Designing a minibinder against a hemerythrin domain-containing protein

A tyrosine on a loop marks this site on a hemerythrin domain-containing protein from Chitinophagaceae. The rest of the site includes helices bearing a histidine, hydrophobic side chains and arginines. Nothing was assayed: every structure and every effect on binding came from a model.

Target sequence: MKRDEAIAPLSREHHSTLILAQLLKLHAPVYNGLPASVADKITYAREQFNSTIQHHFQQEENMLELTKGINTEMDTLAGEIKNEHRQLTALFNSLDTAADPEKTMDTLANMLQDHIRKEERVLFPLLQQHCTEDQLQQVHKLLH

Starting binder, 79 residues: QEERELSEGELQFIRNVVRSHVDTFYVDEDEAEEFGEELFEKLVEVLKIKNVPVNMEELAELIEEIMEELEEEREEEQQ

Computed backbone of the complex, before any changes:
Amino acid sequence: MKRDEAIAPLSREHHSTLILAQLLKLHAPVYNGLPASVADKITYAREQFNSTIQHHFQQEENMLELTKGINTEMDTLAGEIKNEHRQLTALFNSLDTAADPEKTMDTLANMLQDHIRKEERVLFPLLQQHCTEDQLQQVHKLLH
Amino acid sequence: QEERELSEGELQFIRNVVRSHVDTFYVDEDEAEEFGEELFEKLVEVLKIKNVPVNMEELAELIEEIMEELEEEREEEQQ
Repeated sequence: MKRDEAIAPLSREHHSTLILAQLLKLHAPVYNGLPASVADKITYAREQFNSTIQHHFQQEENMLELTKGINTEMDTLAGEIKNEHRQLTALFNSLDTAADPEKTMDTLANMLQDHIRKEERVLFPLLQQHCTEDQLQQVHKLLH
Repeated sequence: QEERELSEGELQFIRNVVRSHVDTFYVDEDEAEEFGEELFEKLVEVLKIKNVPVNMEELAELIEEIMEELEEEREEEQQ
């Protein structure tokens, strides 16, 4: 499915986040030049969260506010997305103090992957289908 | 500057990334070539940023192979 240009910046950011998710999975294969140790993976994950992912979540929530009220299905989904952002943020913030950091990283990886899949396969198509041209123009201004 | 062959582990990591992308974005057959090009560019960007030598021809062939395998899986699921 082709992504509307208004939303495309969010989809482009999903590529690096999916790569992070693969890196954090339990038994992830080693790629030379990417973090391999638990400690290095935690440092990398927190750097990605602080530099990019936190802002990405905020931009998505800003978009969801601009498109609020189209219908009940989309408003319910927006609530789910926002809740998932809170859960993911808590997981990222817990990595330094986790009792079982490999398990915590794997949980974060799977949740990130499922979250992004929901956005790409459910949320974004619904936005493209139901947003007016004026709403998409507002989203374009927000994300560009 | 030297290009190197990717290890078995490195190839498996790339395969895992490609599969997760195809599963996430749900690529139509009509869009598969454009999607493969975009994914290739992102993989090069991310891997290059970490200063890891990458065999570009080998990577492109791997992406194409995985896209073909997923297409075959879709056809088999119709049975």

Mutated residues always belong to the binder, and the residues they touch belong to the target. Each candidate was built on the current lead and compared with it, beginning with the starting design.

Candidate 1. S20T/K42M changed Ser20 in the binder's first helix, which touched target Gln22, and Lys42 in its second, which touched His15. Following these mutations, predicted binding was about as strong as before, and the lead was unchanged. Both replacements kept their partners, suggesting that the His15 contact did not need a positive charge.

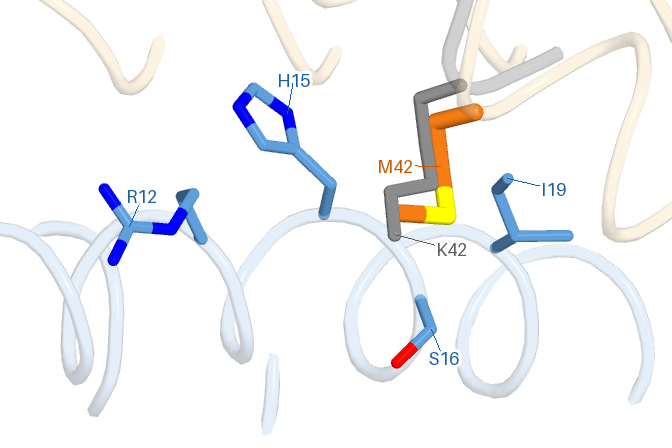
K42M near target Arg12, His15, Ser16 and Ile19, with the old side chain gray, the new one orange and target residues blue. The close-ups each come from a single predicted structure, whose polar contacts are dashed; the description keeps to bonds found in a majority of the models.

Candidate 2. L6G/L47F replaced a loop leucine and a second-helix leucine, both resting on target Tyr31. The model said the interface remained about as strong, so neither mutation was kept. Gly6 made no steady contact, while Phe47 met Ile19, Leu34 and Tyr44. New hydrophobic packing may have offset the losses.

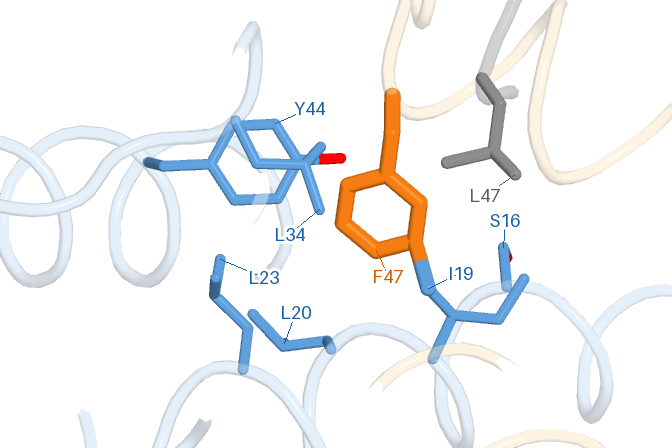
L47F near target Ile19, Leu34 and Tyr44, with the old binder overlaid on the new pose.

Candidate 3. R4E/E31D altered loop residue Arg4, which grazed target Tyr31 and Asn32, and second-helix Glu31, which hydrogen-bonded to the backbone of Met1 and Lys2. The variant was predicted to be about as able to bind, and was set aside. Glu4 had no steady partner and the shorter Asp31 only brushed Lys2, so those hydrogen bonds appeared dispensable.

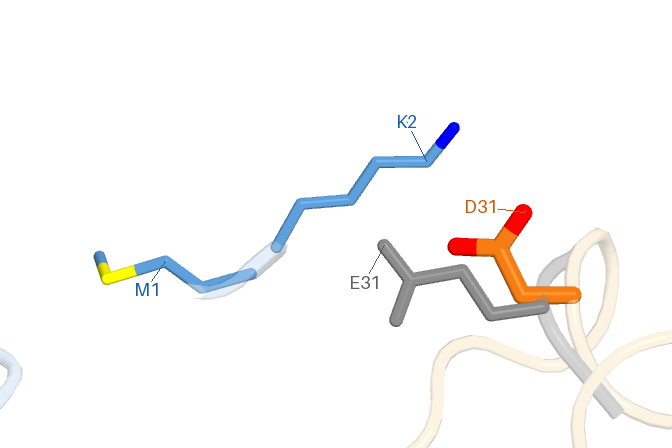
E31D beside target Met1 and Lys2.

Candidate 4. E10D/F25A shortened two first-helix residues. Glu10 touched target Tyr31 and hydrogen-bonded to the Asn32 backbone, while Phe25 lay against His15 and Glu120. With this pair, computed binding held steady and the lead stayed. Asp10 preserved its interactions, and Ala25 retained only Glu120. The ring was apparently not essential.

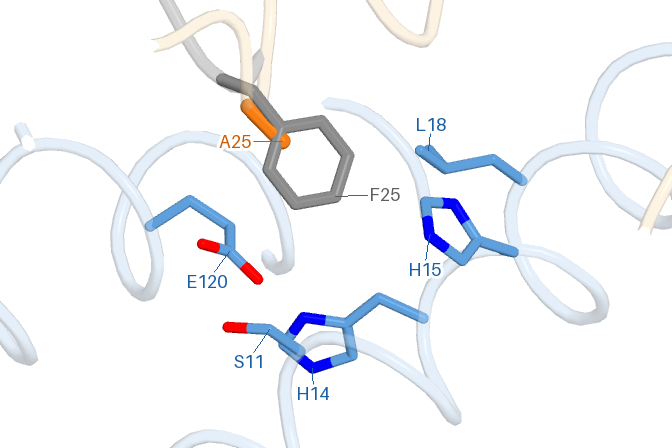
F25A near target His14, His15, Leu18 and Glu120.

Candidate 5. R4K/K42Q revisited Arg4, at the fringe of target Tyr31 and Asn32, and Lys42, against His15. Predicted binding was much as before, and the lead stood. Lys4 found no lasting contact and Gln42 still touched His15, again suggesting that charge at 42 mattered little.

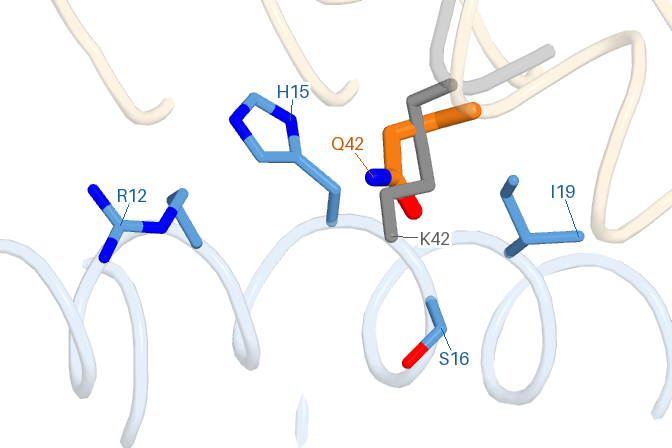
K42Q near target Arg12, His15, Ser16 and Ile19.

Candidate 6. D23S/K42Y changed first-helix Asp23, whose backbone hydrogen-bonded to target Arg117 and Arg121, and Lys42, beside His15. The model left the strength of the interface roughly intact, and the pair was dropped. Ser23 kept the backbone bonds and added a side-chain bond to Arg117, while Tyr42 touched Arg12 and His15. Lost contacts elsewhere, including binder Thr24 with Arg117, may have cancelled these gains.

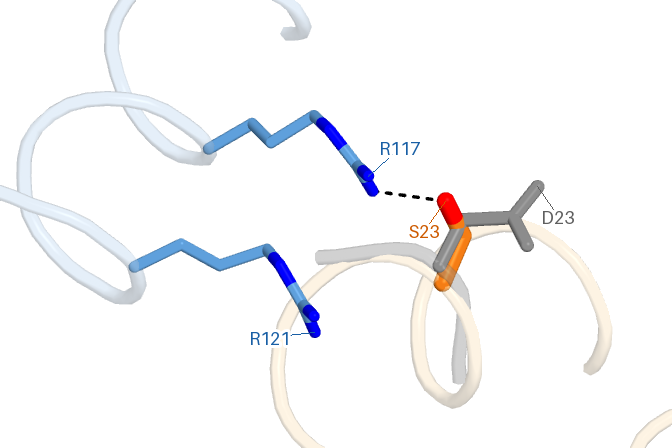
D23S beside target Arg117 and Arg121.

Candidate 7. R4F/Q12D replaced Arg4, which skimmed target Tyr31 and Asn32, and first-helix Gln12, which touched Pro29. This variant was expected to bind about equally well and was not adopted. Asp12 still met Pro29. Phe4, like glutamate and lysine before it, made no steady contact, so position 4 probably lay outside the useful interface.

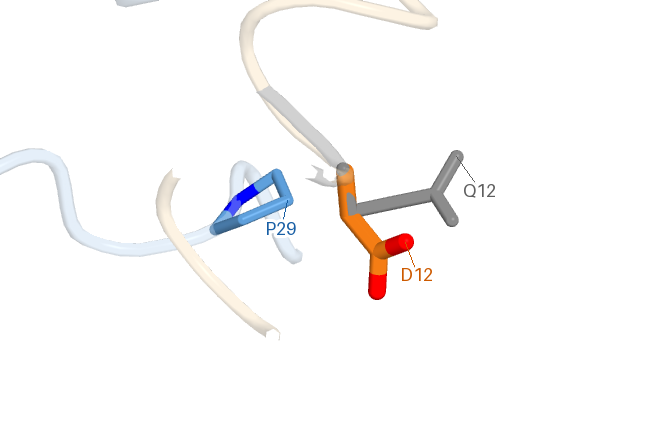
Q12D beside target Pro29.

Candidate 8. D28E/K50F changed loop residue Asp28, barely in reach of target Met1, and second-helix Lys50, which lay against Gly33, Leu34 and Tyr44. With these mutations, predicted binding improved, and the candidate became the current lead. The longer Glu28 hydrogen-bonded to the Met1 backbone, and Phe50 settled against Leu23, Ala36 and Tyr44. An aromatic ring plausibly suited this hydrophobic patch better than a charged lysine, although either mutation could have supplied the gain.

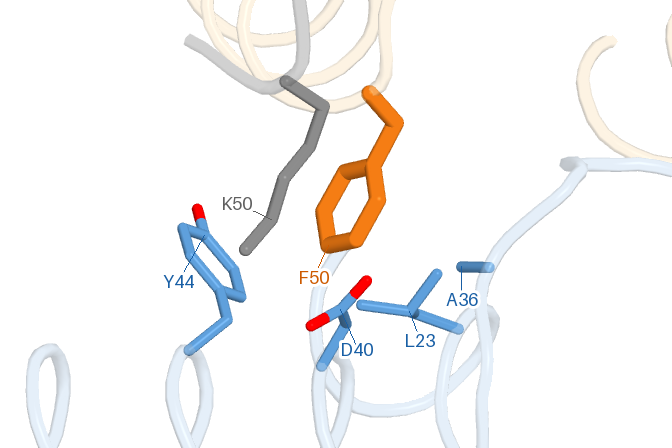
K50F near target Leu23, Ala36 and Tyr44, with the old binder overlaid on the new pose.

Candidate 9. T24Q/V46W enlarged first-helix Thr24, nestled among target Leu18, Ile116, Arg117 and Glu120 with a backbone bond to Arg121, and second-helix Val46, which touched Ile19. Following this change, modelled binding was far weaker, and it was discarded. Gln24 gained Gln113 but lost Ile116, Glu120 and Arg121. Trp46 reached Ile19, Leu34 and Tyr44, hydrogen-bonding to the last. Despite those additions, one or both positions probably needed a compact side chain.

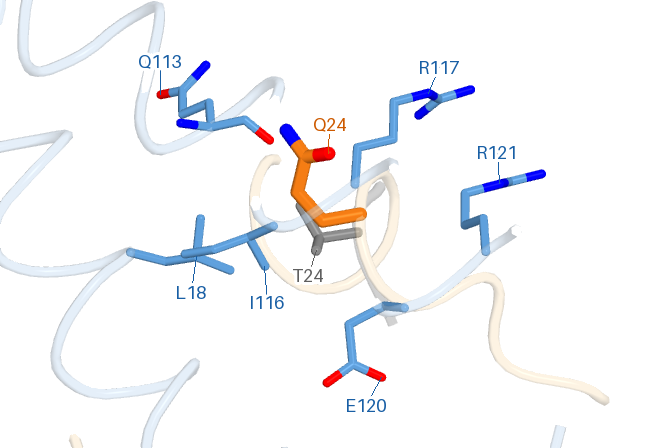
T24Q near target Leu18, Gln113, Ile116, Arg117, Glu120 and Arg121.

Candidate 10. F13V/L39N replaced first-helix Phe13, packed against target Gln22, Leu23 and Leu34, and second-helix Leu39, which grazed His15. The model said the interface weakened greatly, so the lead remained. The binder shifted, leaving Val13 against Pro29 and Tyr31 and Asn39 still barely at His15. Valine may have underfilled the ring's space, or the polar asparagine may have disturbed the binder's own packing.

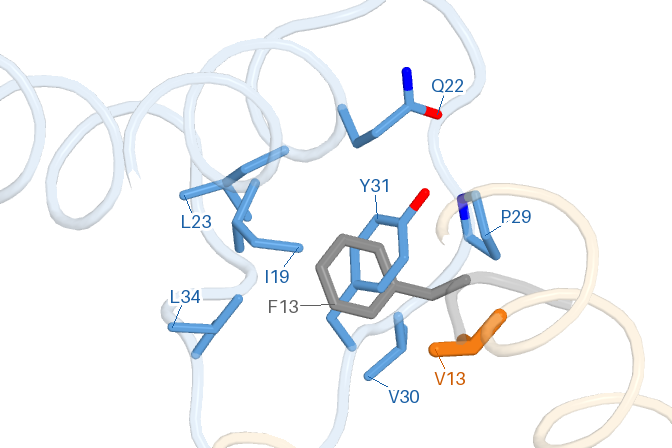
F13V near target Gln22, Leu23, Pro29, Tyr31 and Leu34.

Candidate 11. E31P/F50L changed Glu31, now resting on target Lys2, and Phe50, against Leu23, Ala36 and Tyr44. The variant was predicted to be less able to bind and was not kept. Pro31 made no steady contact, while Leu50 touched Leu23, Leu26 and Leu34 but lost Tyr44. The missing ring or a proline straining the helix could have been responsible.

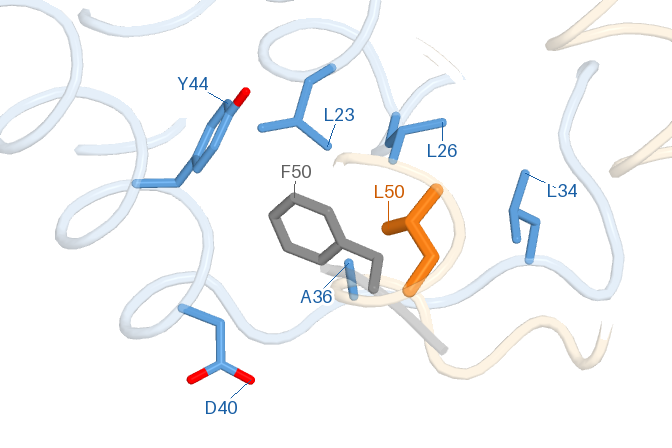
F50L near target Leu23, Leu26, Leu34 and Tyr44.

Candidate 12. E10H/V52W altered Glu10, which in this lead only brushed target Gly33, Leu34 and Pro35, and loop residue Val52, which touched Leu34. With both, computed binding weakened, and the lead stayed. His10 and Trp52 each packed against Leu34. Crowding was possible, but the contacts did not explain the decline.

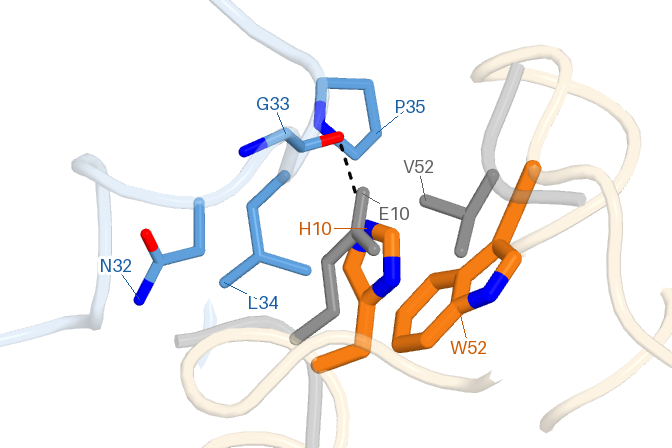
E10H and V52W near target Asn32, Gly33, Leu34 and Pro35.

Candidate 13. F50W/V52L enlarged Phe50, against target Leu23, Ala36 and Tyr44, and Val52, against Leu34. Afterward the binder was predicted to bind more weakly, so the pair was dropped. Trp50 kept Tyr44 but traded its other partners for Leu34 and Pro35, while Leu52 touched Tyr31, Gly33 and Leu34. Phenylalanine may have fitted better than either leucine or tryptophan, though no candidate changed position 50 alone.

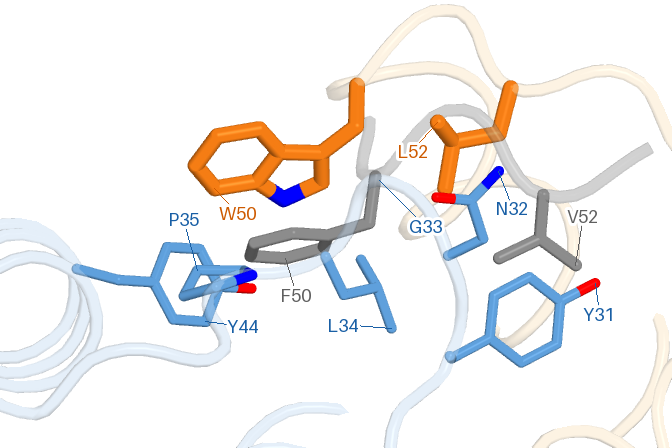
F50W and V52L near target Tyr31, Leu34, Pro35 and Tyr44, with the old binder overlaid on the new pose.

Candidate 14. D23E/L39N changed Asp23, whose backbone bonded to target Arg117, and Leu39, at the edge of His15. The model indicated a much weaker interface, and the lead stood. Glu23 formed a salt bridge with Arg117, but Asn39 had no steady contact, the binder shifted, and its residues 24 and 25 lost their backbone bonds to Arg121. L39N had now accompanied two shifted poses and large losses, which made it the suspect without proving the case.

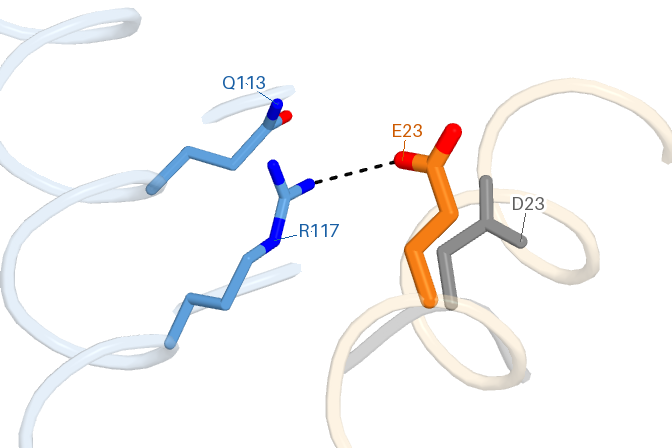
D23E beside target Gln113 and Arg117.

Candidate 15. F13W/F25M replaced Phe13, against target Gln22, Leu23 and Leu34, and Phe25, against His14, His15, Leu18 and Glu120 with a backbone bond to Arg121. The variant was predicted to be better able to bind, and became the current lead. Trp13 kept its partners, added Ile19, Pro29 and Tyr31, and hydrogen-bonded to the Gln22 backbone. Met25 retained the packing and reached Ser11, though the Arg121 bond was lost. Tryptophan's broad ring and NH donor offered a plausible explanation, but flexible methionine may also have helped.

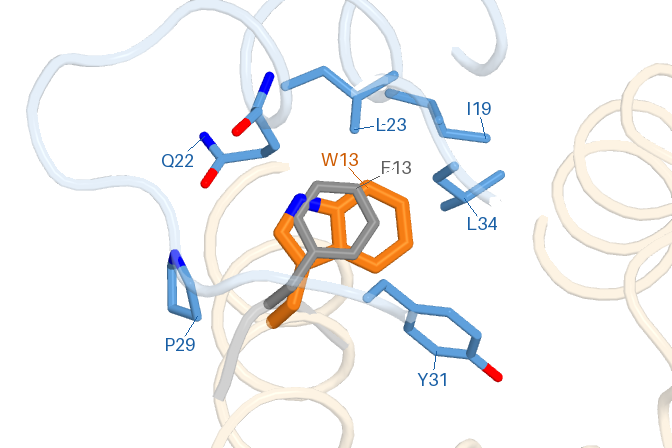
F13W near target Ile19, Gln22, Leu23, Pro29, Tyr31 and Leu34.

Candidate 16. D23Q/F35H changed Asp23, backbone-bonded to target Arg117 and Arg121, and second-helix Phe35, which packed on His15. With this pair, predicted binding weakened, and it was not adopted. Gln23 preserved the backbone bonds, whereas His35 scarcely reached His15. Since uncharged serine had been tolerated at 23, the lost phenylalanine packing seemed a likelier cause than the lost charge.

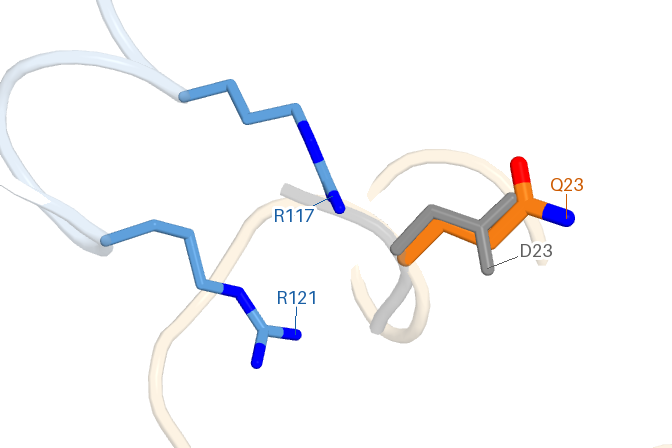
D23Q beside target Arg117 and Arg121.

Candidate 17. K42A/I49F changed two second-helix residues: Lys42, against target His15, and Ile49, barely touching Tyr44. Following these mutations, modelled binding was about as strong as before, and the lead was retained. Ala42 still touched His15, and Phe49 packed on Tyr44 without evident benefit. Position 42 appeared broadly tolerant.

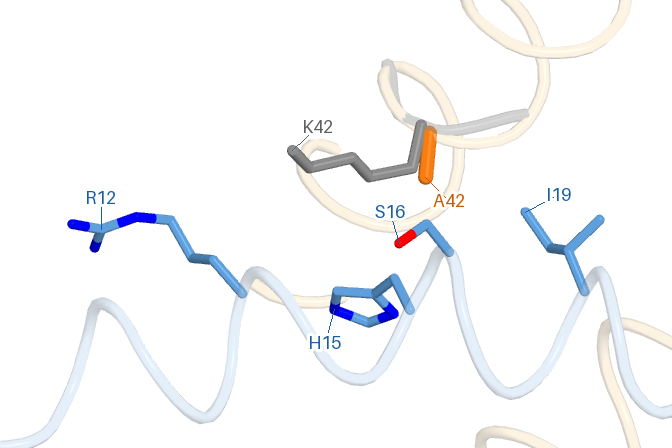
K42A near target Arg12, His15, Ser16 and Ile19.

The best design was candidate 15, carrying F13W/F25M/D28E/K50F. It was predicted to bind far better than the starting design, with a confidently modelled interface.

Final binder: QEERELSEGELQWIRNVVRSHVDTMYVEEDEAEEFGEELFEKLVEVLKIFNVPVNMEELAELIEEIMEELEEEREEEQQ

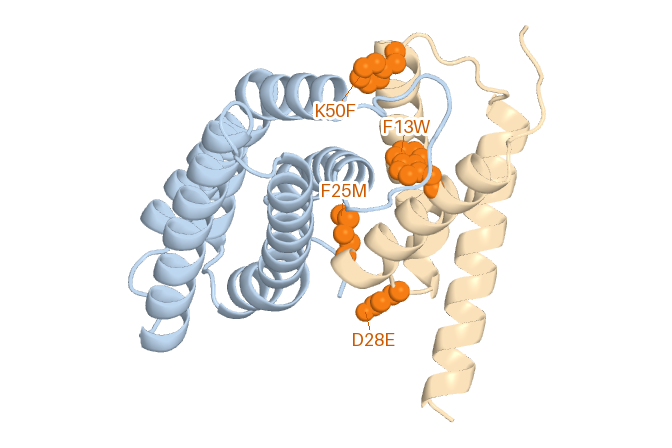
The final complex, with the target pale blue, the binder pale orange and side chains that differ from the start as orange spheres.

The predictions favored aromatic packing around the target's Tyr31 loop and neighboring helices: tryptophan at binder position 13, spanning Ile19 to Leu34, and phenylalanine at 50, against Leu34, Pro35 and Tyr44. Toward target His15 and Leu18, the best design used binder His21 and Met25, with Phe35 also on His15. It kept compact Thr24 against Ile116, Val46 against Ile19, and backbone hydrogen bonds from position 23 to Arg117 and Arg121. Glu28 came with a gain, but its Met1 contact did not persist. Binder positions 4 and 42 accepted varied side chains.

Because mutations came in pairs, the cautions were also inferences. The predictions argued most strongly against asparagine at binder position 39, shrinking 13, and enlarging 24 and 46 together, and less strongly against proline at 31, histidine at 35, replacing Phe50 or adding bulk at 52.